# Side-chain requirements of a minibinder against Crithidia fasciculata ribonuclease H

A surface that mixes hydrocarbon with charge poses a double problem: a binder must cover the nonpolar groups without stripping water from polar groups that it cannot pair. The site considered here, on the RNase H type-1 domain of ribonuclease H from Crithidia fasciculata, was of this kind, with acidic and hydrophobic side chains sharing a helix bordered by strands and loops.

Target sequence: SSVPQVVYVDGACSHNGTPKARAGYGGFYGSTSDSRNFSLPVPITEAQTNNRGEMRAVIHCIVQGFVDAGVPPAALGTSHCVEPDWELSELPQPLRRLVIYTDSRYVIDGLTRYALKWVANGFKLASKEPVLNQDLWRQLIRLRDAYNTRYAEQQHWAAATCSHASTRVPAASQSKRFHTHNTRNDETEGIELRHVKGHSNDYGNEMADVLAVAGAR

Starting minibinder, 73 residues: MKPYGFDVDPSDPDDLQRALRKGAARIRRQQARRGERPLDRAEIALLLFEDLWEQAKPSQIPRPKRAVHEWLE

Co-folded model of the target and the binder:
């Protein structure tokens, strides 16, 4: 298997909580010369909050993972929606396992604790109030699930191919079994979010902070 | 090594700002001299901060980071 792709992300928001607030986000791929490093503003037409920057940074990294594997940007759909429908055996490069470092408990908890409930109940809080940032949550959950589904299929096909000399199982039959649900095995999931403590002298996190602040204009 | 000329007192904010301005100017001249594409502000900030990171003790990092944030403003 390939080496996981590690990326550090962060969000920033100048003048937070005021009408002058400007949010941005950034990602650091481990080297200052990596062309995938990004520094972007949260679009001015959206709420200018740190949480939206944090969410957009993770979305960006997942999209980049698909693009790195050869998925054309048009095949990922328009903003806020990704409908990947292609077979992984046709990609120029396999999907890499993504390890995304963030200091955002908001993003981590939303994806790991609340996502299933929100999808099932139409993105409602216990108070019946709508969940904030639903547009980005829907996009992020769809991208995460698509990535994990395709990665699991890829890993399954790799195992089946390695065993073809002794016992042959039709790939189509095995593919059907994987299309129905994400696996729960963390070692086989395509995306892992890791918490990094902010202000902890972690090189990657501190570089991502600079990029996020630069994006917040 | 100090490719961008950062020999500064990290405890002096004005000295840090002068060093950042000089470092940014050197980066831009070097890129122009080599015929390379101009780096944007975020790319320059990343290079400047990396250089300070390599020179600073861990307890000193908050000052260089704050200085880079101010330079970006």
């Amino acid at each position: 298997s390939s080496v996981p792709q590690v990326v550090y992300v962060d969000g920033a928001c100048s003048h937070n909580g005021t009408p002058k607030a400007r949010a941005g986000y950034g990602g650091f791929y481990g080297s200052t010369s990596d062309s995938r490093n990004f520094s972007l503003p949260v679009p001015i037409t959206e709420a200018q909050t740190n949480n939206r920057g944090e969410m957009r940074a993770v979305i960006h990294c997942i999209v980049q993972g698909f693009v790195d594997a050869g998925v054309p940007p048009a095949a990922l759909g328009t903003s806020h929606c990704v409908e990947p429908d292609w077979e992984l055996s046709e990609l120029p490069q396999p999907l890499r396992r993504l390890v995304i470092y963030t200091d955002s408990r908001y993003v981590i908890d939303g994806l790991t604790r609340y996502a299933l409930k929100w999808v099932a109940n139409g993105f409602k809080l216990a108070s019946k109030e709508p969940v904030l940032n639903q547009d980005l949550w829907r996009q992020l959950i769809r991208l995460r699930d698509a990535y994990n589904t395709r990665y699991a299929e890829q890993q399954h096909w790799a195992a089946a191919t390695c065993s073809h000399a002794s016992t042959r199982v039709p790939a189509a039959s095995q593919s059907k079994r994987f299309h129905t649900h994400n696996t729960r095995n963390d070692e086989t999931e395509g995306i892992e979010l890791r918490h990094v403590k902010g202000h902890s002298n972690d090189y990657g996190n501190e570089m991502a902070d600079v990029l996020a602040v630069a994006g917040a204009r | 090594m100090k490719p961008y000329g950062f020999d500064v007192d990290p405890s002096d904010p004005d000295d840090l700002q002068r060093a950042l301005r000089k470092g940014a100017a050197r980066i831009r001249r070097q890129q122009a001299r080599r015929g390379e594409r101009p780096l944007d502000r975020a790319e320059i900030a990343l290079l400047l901060f990396e250089d300070l990171w390599e020179q600073a003790k861990p307890s000193q990092i908050p000052r260089p980071k704050r200085a880079v944030h101010e330079w970006l403003e």

In the binder's second helix, Leu46 lay against target Phe28, Thr32, Met207 and Leu211, and Phe49 against target Glu206, Met207 and Val210. Binder Glu50 and Trp53 both met target Tyr203. From the binder's third helix, Pro58, Lys65, His69 and Leu72 engaged the target between Asn201 and Ala214.

All structures and binding effects described here came from calculation rather than experiment. Each mutant was made from, and compared with, the working design, meaning the best sequence up to that point.

## 1. L46A+H69Y+E70R

Predicted binding was greatly reduced, and the mutant could not be placed reliably on the target. Alanine removed most of binder Leu46's hydrophobic bulk, while tyrosine replaced a histidine that had hydrogen-bonded to target Asp209. Binder Glu70 had made no lasting contact. The three effects could not be separated.

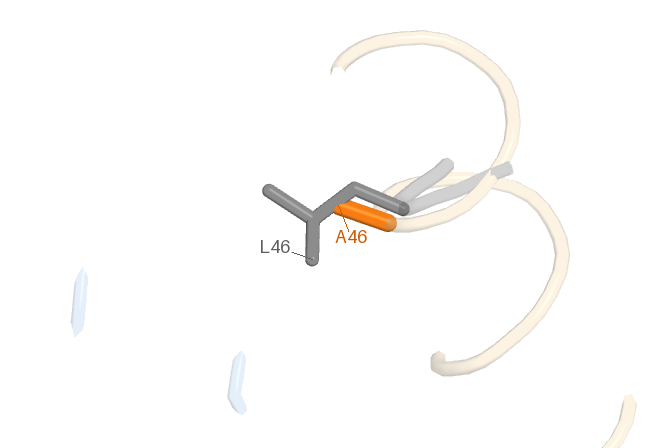
L46A, with the old binder overlaid on the new pose and no target residue in range; in close-ups, old side chains are gray, new ones orange and target residues blue. The close-ups each come from a single predicted structure, whose polar contacts are dashed; the description keeps to bonds found in a majority of the models.

## 2. L46Y

This single mutation was computed to be strongly unfavorable, and no dependable binding mode emerged. The largely nonpolar patch formed by target Phe28, Thr32, Met207 and Leu211 had accommodated leucine, but probably could not accept a longer, rigid ring tipped with a hydroxyl.

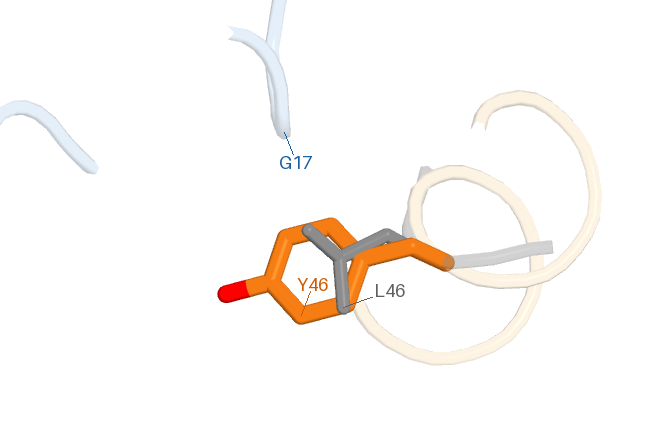
L46Y and target Gly17, with the old binder overlaid on the new pose.

## 3. A42S+K65R+V68F

Predicted affinity was far lower, and the binder's placement became uncertain. Binder Lys65 had formed salt bridges with target Glu206 and Asp209, whereas binder Ala42 and Val68 had only grazed the surface. Because arginine preserved the charge, altered shape, bulk or polarity among the three positions was the likelier cause.

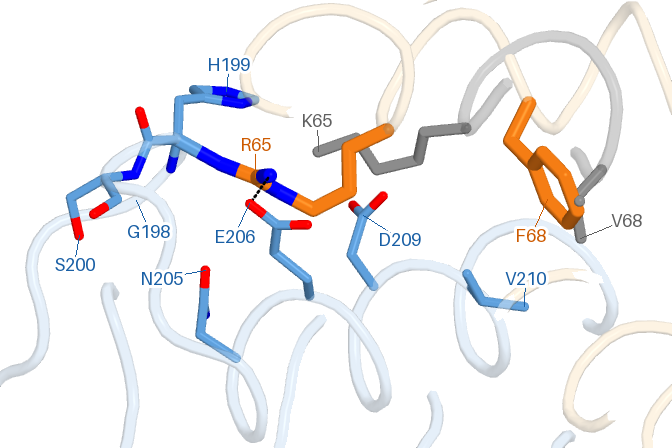
K65R+V68F among target residues including His199, Glu206, Asp209 and Val210, with the old binder overlaid on the new pose.

## 4. K65N

The predicted effect was strongly negative. Asparagine lost the salt bridges to target Glu206 and Asp209 and merely brushed Val213, while binder Phe49 parted from target Glu206 and Met207. New contacts, including a hydrogen bond from binder Arg63 to target His199, did not compensate. The acidic pair appeared to need a long, positively charged partner.

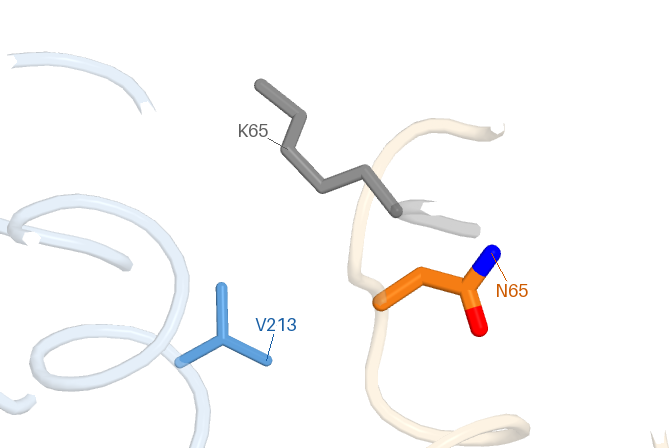
K65N and target Val213, with the old binder overlaid on the new pose.

## 5. P3L+W53Y+H69Y

Predicted binding was reduced. At binder position 69, tyrosine exchanged the hydrogen bond to target Asp209 for one to the backbone of Val210. Binder Tyr53 touched target Met207 in place of Asn201, and binder Glu50 lost its hydrogen bond to target Tyr203; position 3 remained unengaged. The lost polar contacts may have outweighed the packing gained.

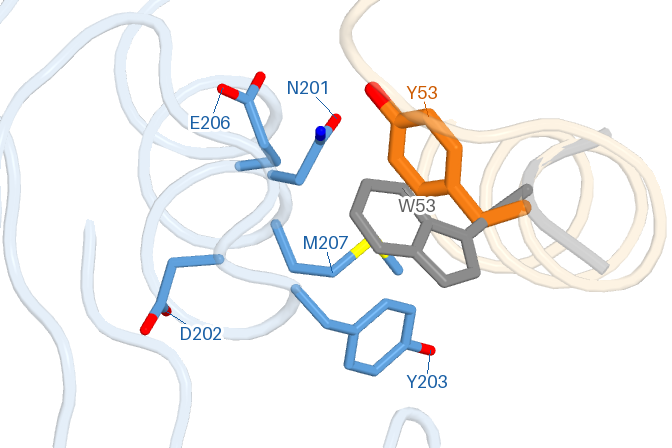
W53Y with target Asn201, Asp202, Tyr203, Glu206 and Met207.

## 6. E50G

This mutation was computed to be highly unfavorable and left no well-defined complex. Binder Glu50 had hydrogen-bonded to target Thr32 and Tyr203 and rested against Met207. Glycine offered no side chain for these contacts, and its flexibility may also have weakened the helix.

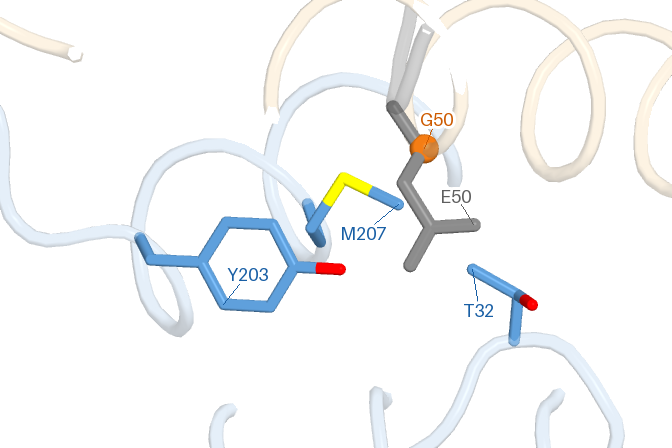
E50G with target Thr32, Tyr203 and Met207.

## 7. E50L+W53F+H69Y

Predicted affinity was much lower, with no trustworthy pose. Leucine could not reproduce the side-chain hydrogen bonds of binder Glu50, and phenylalanine offered less surface than binder Trp53. Like mutants 1 and 5, this one carried H69Y, although none of them isolated its effect.

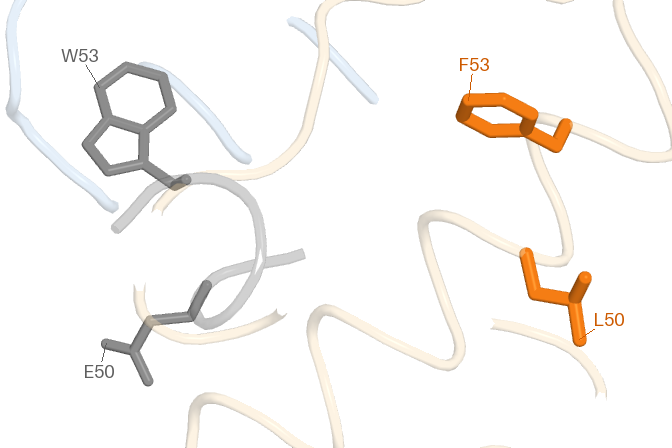
E50L+W53F, with the old binder overlaid on the new pose and no target residue in range.

## 8. A42F

Predicted binding was sharply reduced. Phenylalanine settled against target Ser39 and Leu211, which alanine had scarcely reached. However, binder Leu46 lost target Phe28, and binder Glu50 lost both its packing and its hydrogen bond with target Thr32. The ring seemed to gain its contacts by displacing more valuable ones.

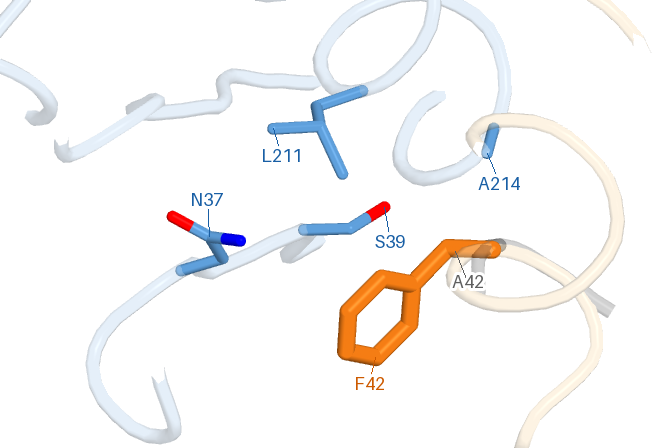
A42F with target Asn37, Ser39, Leu211 and Ala214.

## 9. E50H

Predicted binding was essentially unchanged, so the starting sequence remained the working design. Histidine kept the hydrogen bond to target Tyr203 and the packing against Thr32, but gave up the Thr32 hydrogen bond and the Met207 contact. Set beside E50G, this suggested that position 50 needed a polar side chain reaching Tyr203 more than a negative charge.

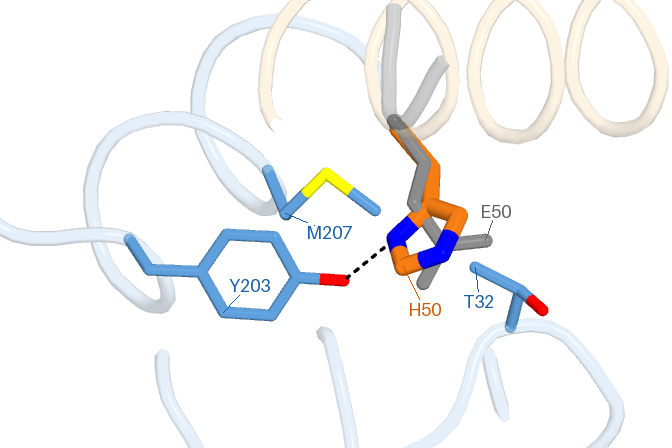
E50H with target Thr32, Tyr203 and Met207.

## 10. R28D

The predicted effect was slightly positive, and this mutant became the working design. Neither arginine nor aspartate at this position in the binder's first helix touched the target consistently, so the contacts did not explain the gain.

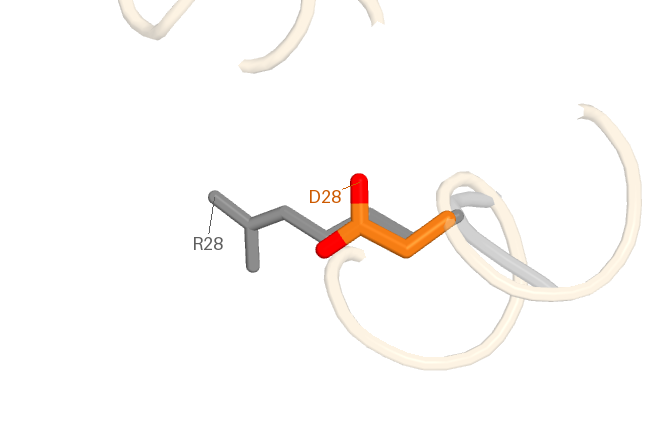
R28D, with no target residue near enough to draw.

## 11. W53Y+E54R+E70Q

These mutations left predicted binding about the same and were not kept. Binder Tyr53 traded tryptophan's packing against target Asn201 for hydrogen bonds to the backbone of Asn201 and Tyr203, possibly an even exchange. Binder Arg54 only skimmed target Tyr203, and binder Gln70 found no stable partner.

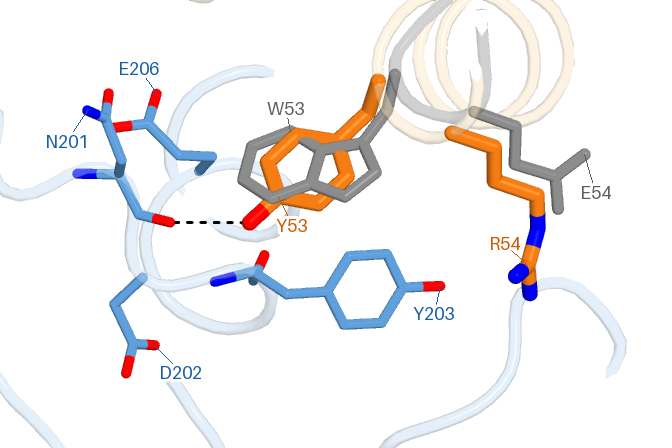
W53Y+E54R with target Asn201, Asp202, Tyr203 and Glu206.

## 12. Q31R+W53Y+P64L

Predicted affinity was higher, and all three mutations entered the working design. Binder Tyr53 again bonded to the target backbone at Asn201 and Tyr203, while its packing narrowed to Tyr203. Binder positions 31 and 64 had no persistent contacts before or after. Since W53Y had also appeared in the neutral mutant 11, the other two mutations may have contributed, perhaps through the binder's own fold.

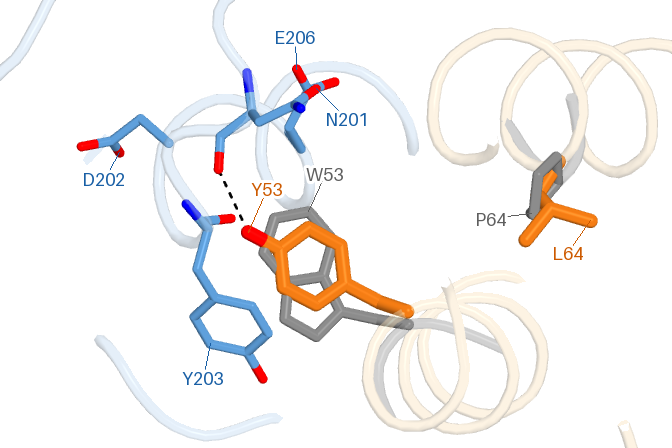
W53Y+P64L with target Asn201, Asp202, Tyr203 and Glu206.

## 13. V8P

This mutation was computed to be roughly neutral and was not retained. Binder position 8 lay in a loop and made no regular contact with the target as either residue, which may explain why proline was tolerated.

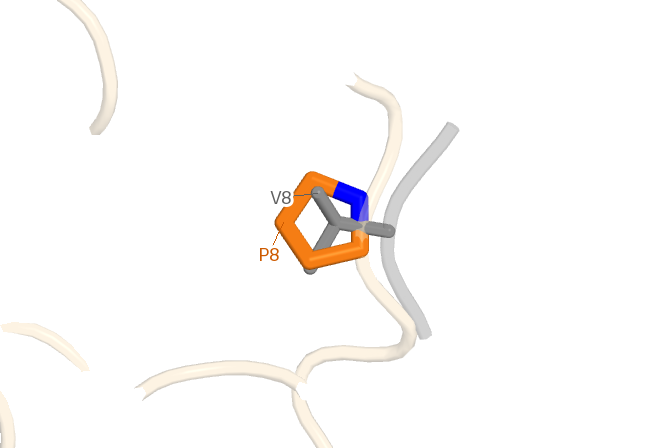
V8P, with no target residue near enough to draw.

## 14. R41Y+Y53N+L72M

The predicted effect was large and negative. Binder Tyr41 replaced a like-charge approach to target Arg217 with packing and a hydrogen bond, and binder Met72 added a backbone hydrogen bond to the same residue. Meanwhile, binder Asn53 still touched target Tyr203 but lacked tyrosine's bonds to the target backbone, and binder Lys65 lost a hydrogen bond to target His199. Removal of the aromatic ring at position 53 was a plausible cause, though it was not tested alone.

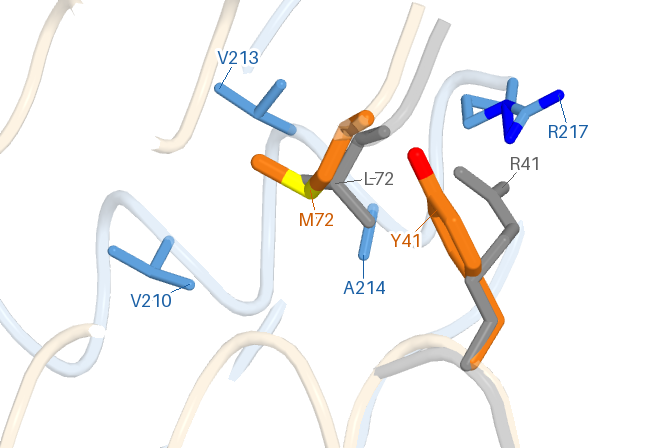
R41Y+L72M with target Val210, Val213, Ala214 and Arg217.

## 15. P3I+D40T+Y53W

This combination was computed to be favorable and became the working design. The restored binder Trp53 gave up tyrosine's hydrogen bonds but again spread across target Asn201, Tyr203 and Glu206. Binder loop residues Ile3 and Thr40 made no sustained contact. Broader packing may have helped, but its share could not be distinguished from that of the loop mutations.

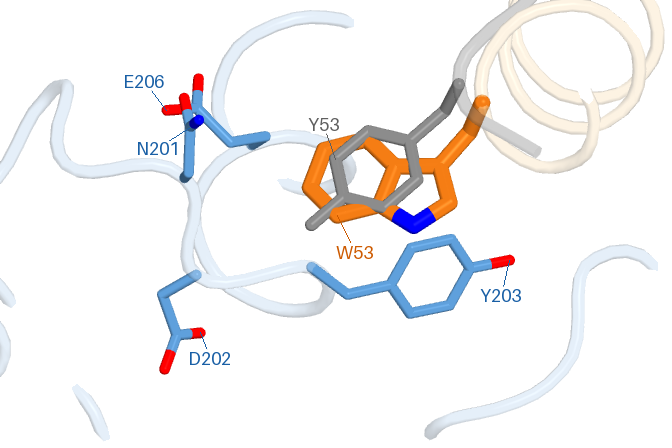
Y53W with target Asn201, Asp202, Tyr203 and Glu206.

## 16. D28R+W53Y+E70Q

Predicted binding was practically unchanged, and the working design stood. Binder Tyr53 once more exchanged packing for hydrogen bonds to the target backbone, while binder positions 28 and 70 stayed out of steady contact. Unless opposing effects cancelled, the two aromatic residues were nearly equivalent and the charge at position 28 mattered little.

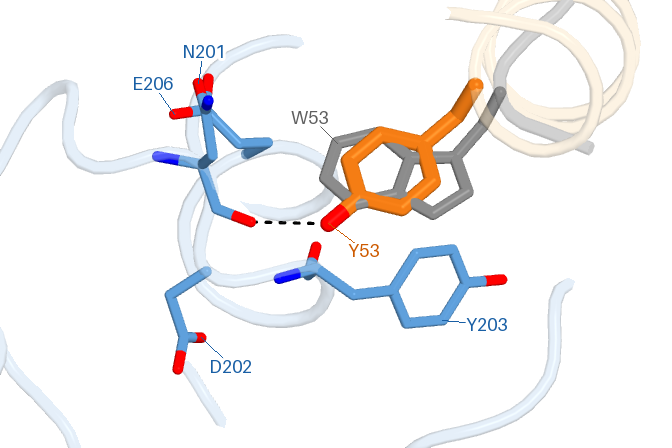
W53Y with target Asn201, Asp202, Tyr203 and Glu206.

## The final design and the preferences of the site

The best design overall was mutant 15: MKIYGFDVDPSDPDDLQRALRKGAARIDRQRARRGERPLTRAEIALLLFEDLWEQAKPSQIPRLKRAVHEWLE

It carried P3I+R28D+Q31R+D40T+P64L relative to the start. Its predicted binding was greatly improved, and its interface was modelled with confidence. None of the five altered residues held a steady contact with the target, so direct contacts did not account for the gain; effects on the binder's conformation or charge distribution remained possibilities.

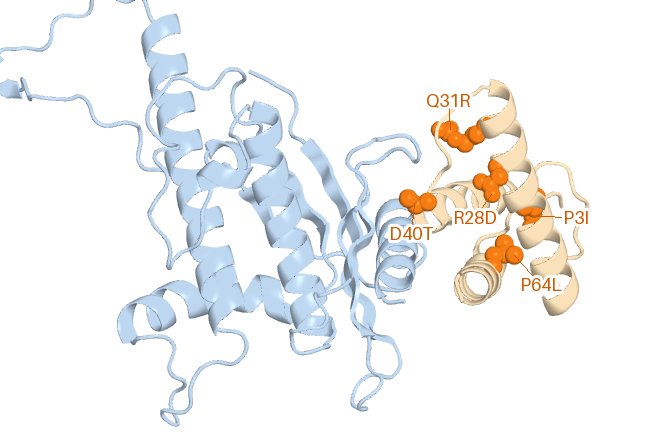
The whole final complex, with the target pale blue, the binder pale orange and side chains that differ from the start shown as orange spheres.

The predictions favored preserving the contact face of the binder's second and third helices. The clearest cases were leucine at position 46, against the patch around target Phe28, Met207 and Leu211; a hydrogen-bonding glutamate or histidine at 50, facing target Tyr203; and lysine at 65, paired with target Glu206 and Asp209. Combined mutations suggested tryptophan or tyrosine at 53 and, less certainly, histidine at 69 for target Asp209. Binder Phe49, Pro58, Ile61 and Leu72 completed the interface but were never varied alone.

The predictions disfavored bulky aromatics at binder positions 42 and 46, glycine at 50, and a short, neutral side chain at 65. Added contacts did not improve predicted binding in mutants that disrupted established ones. The favored designs kept the hydrophobic, aromatic and charged anchors and varied the residues away from the interface.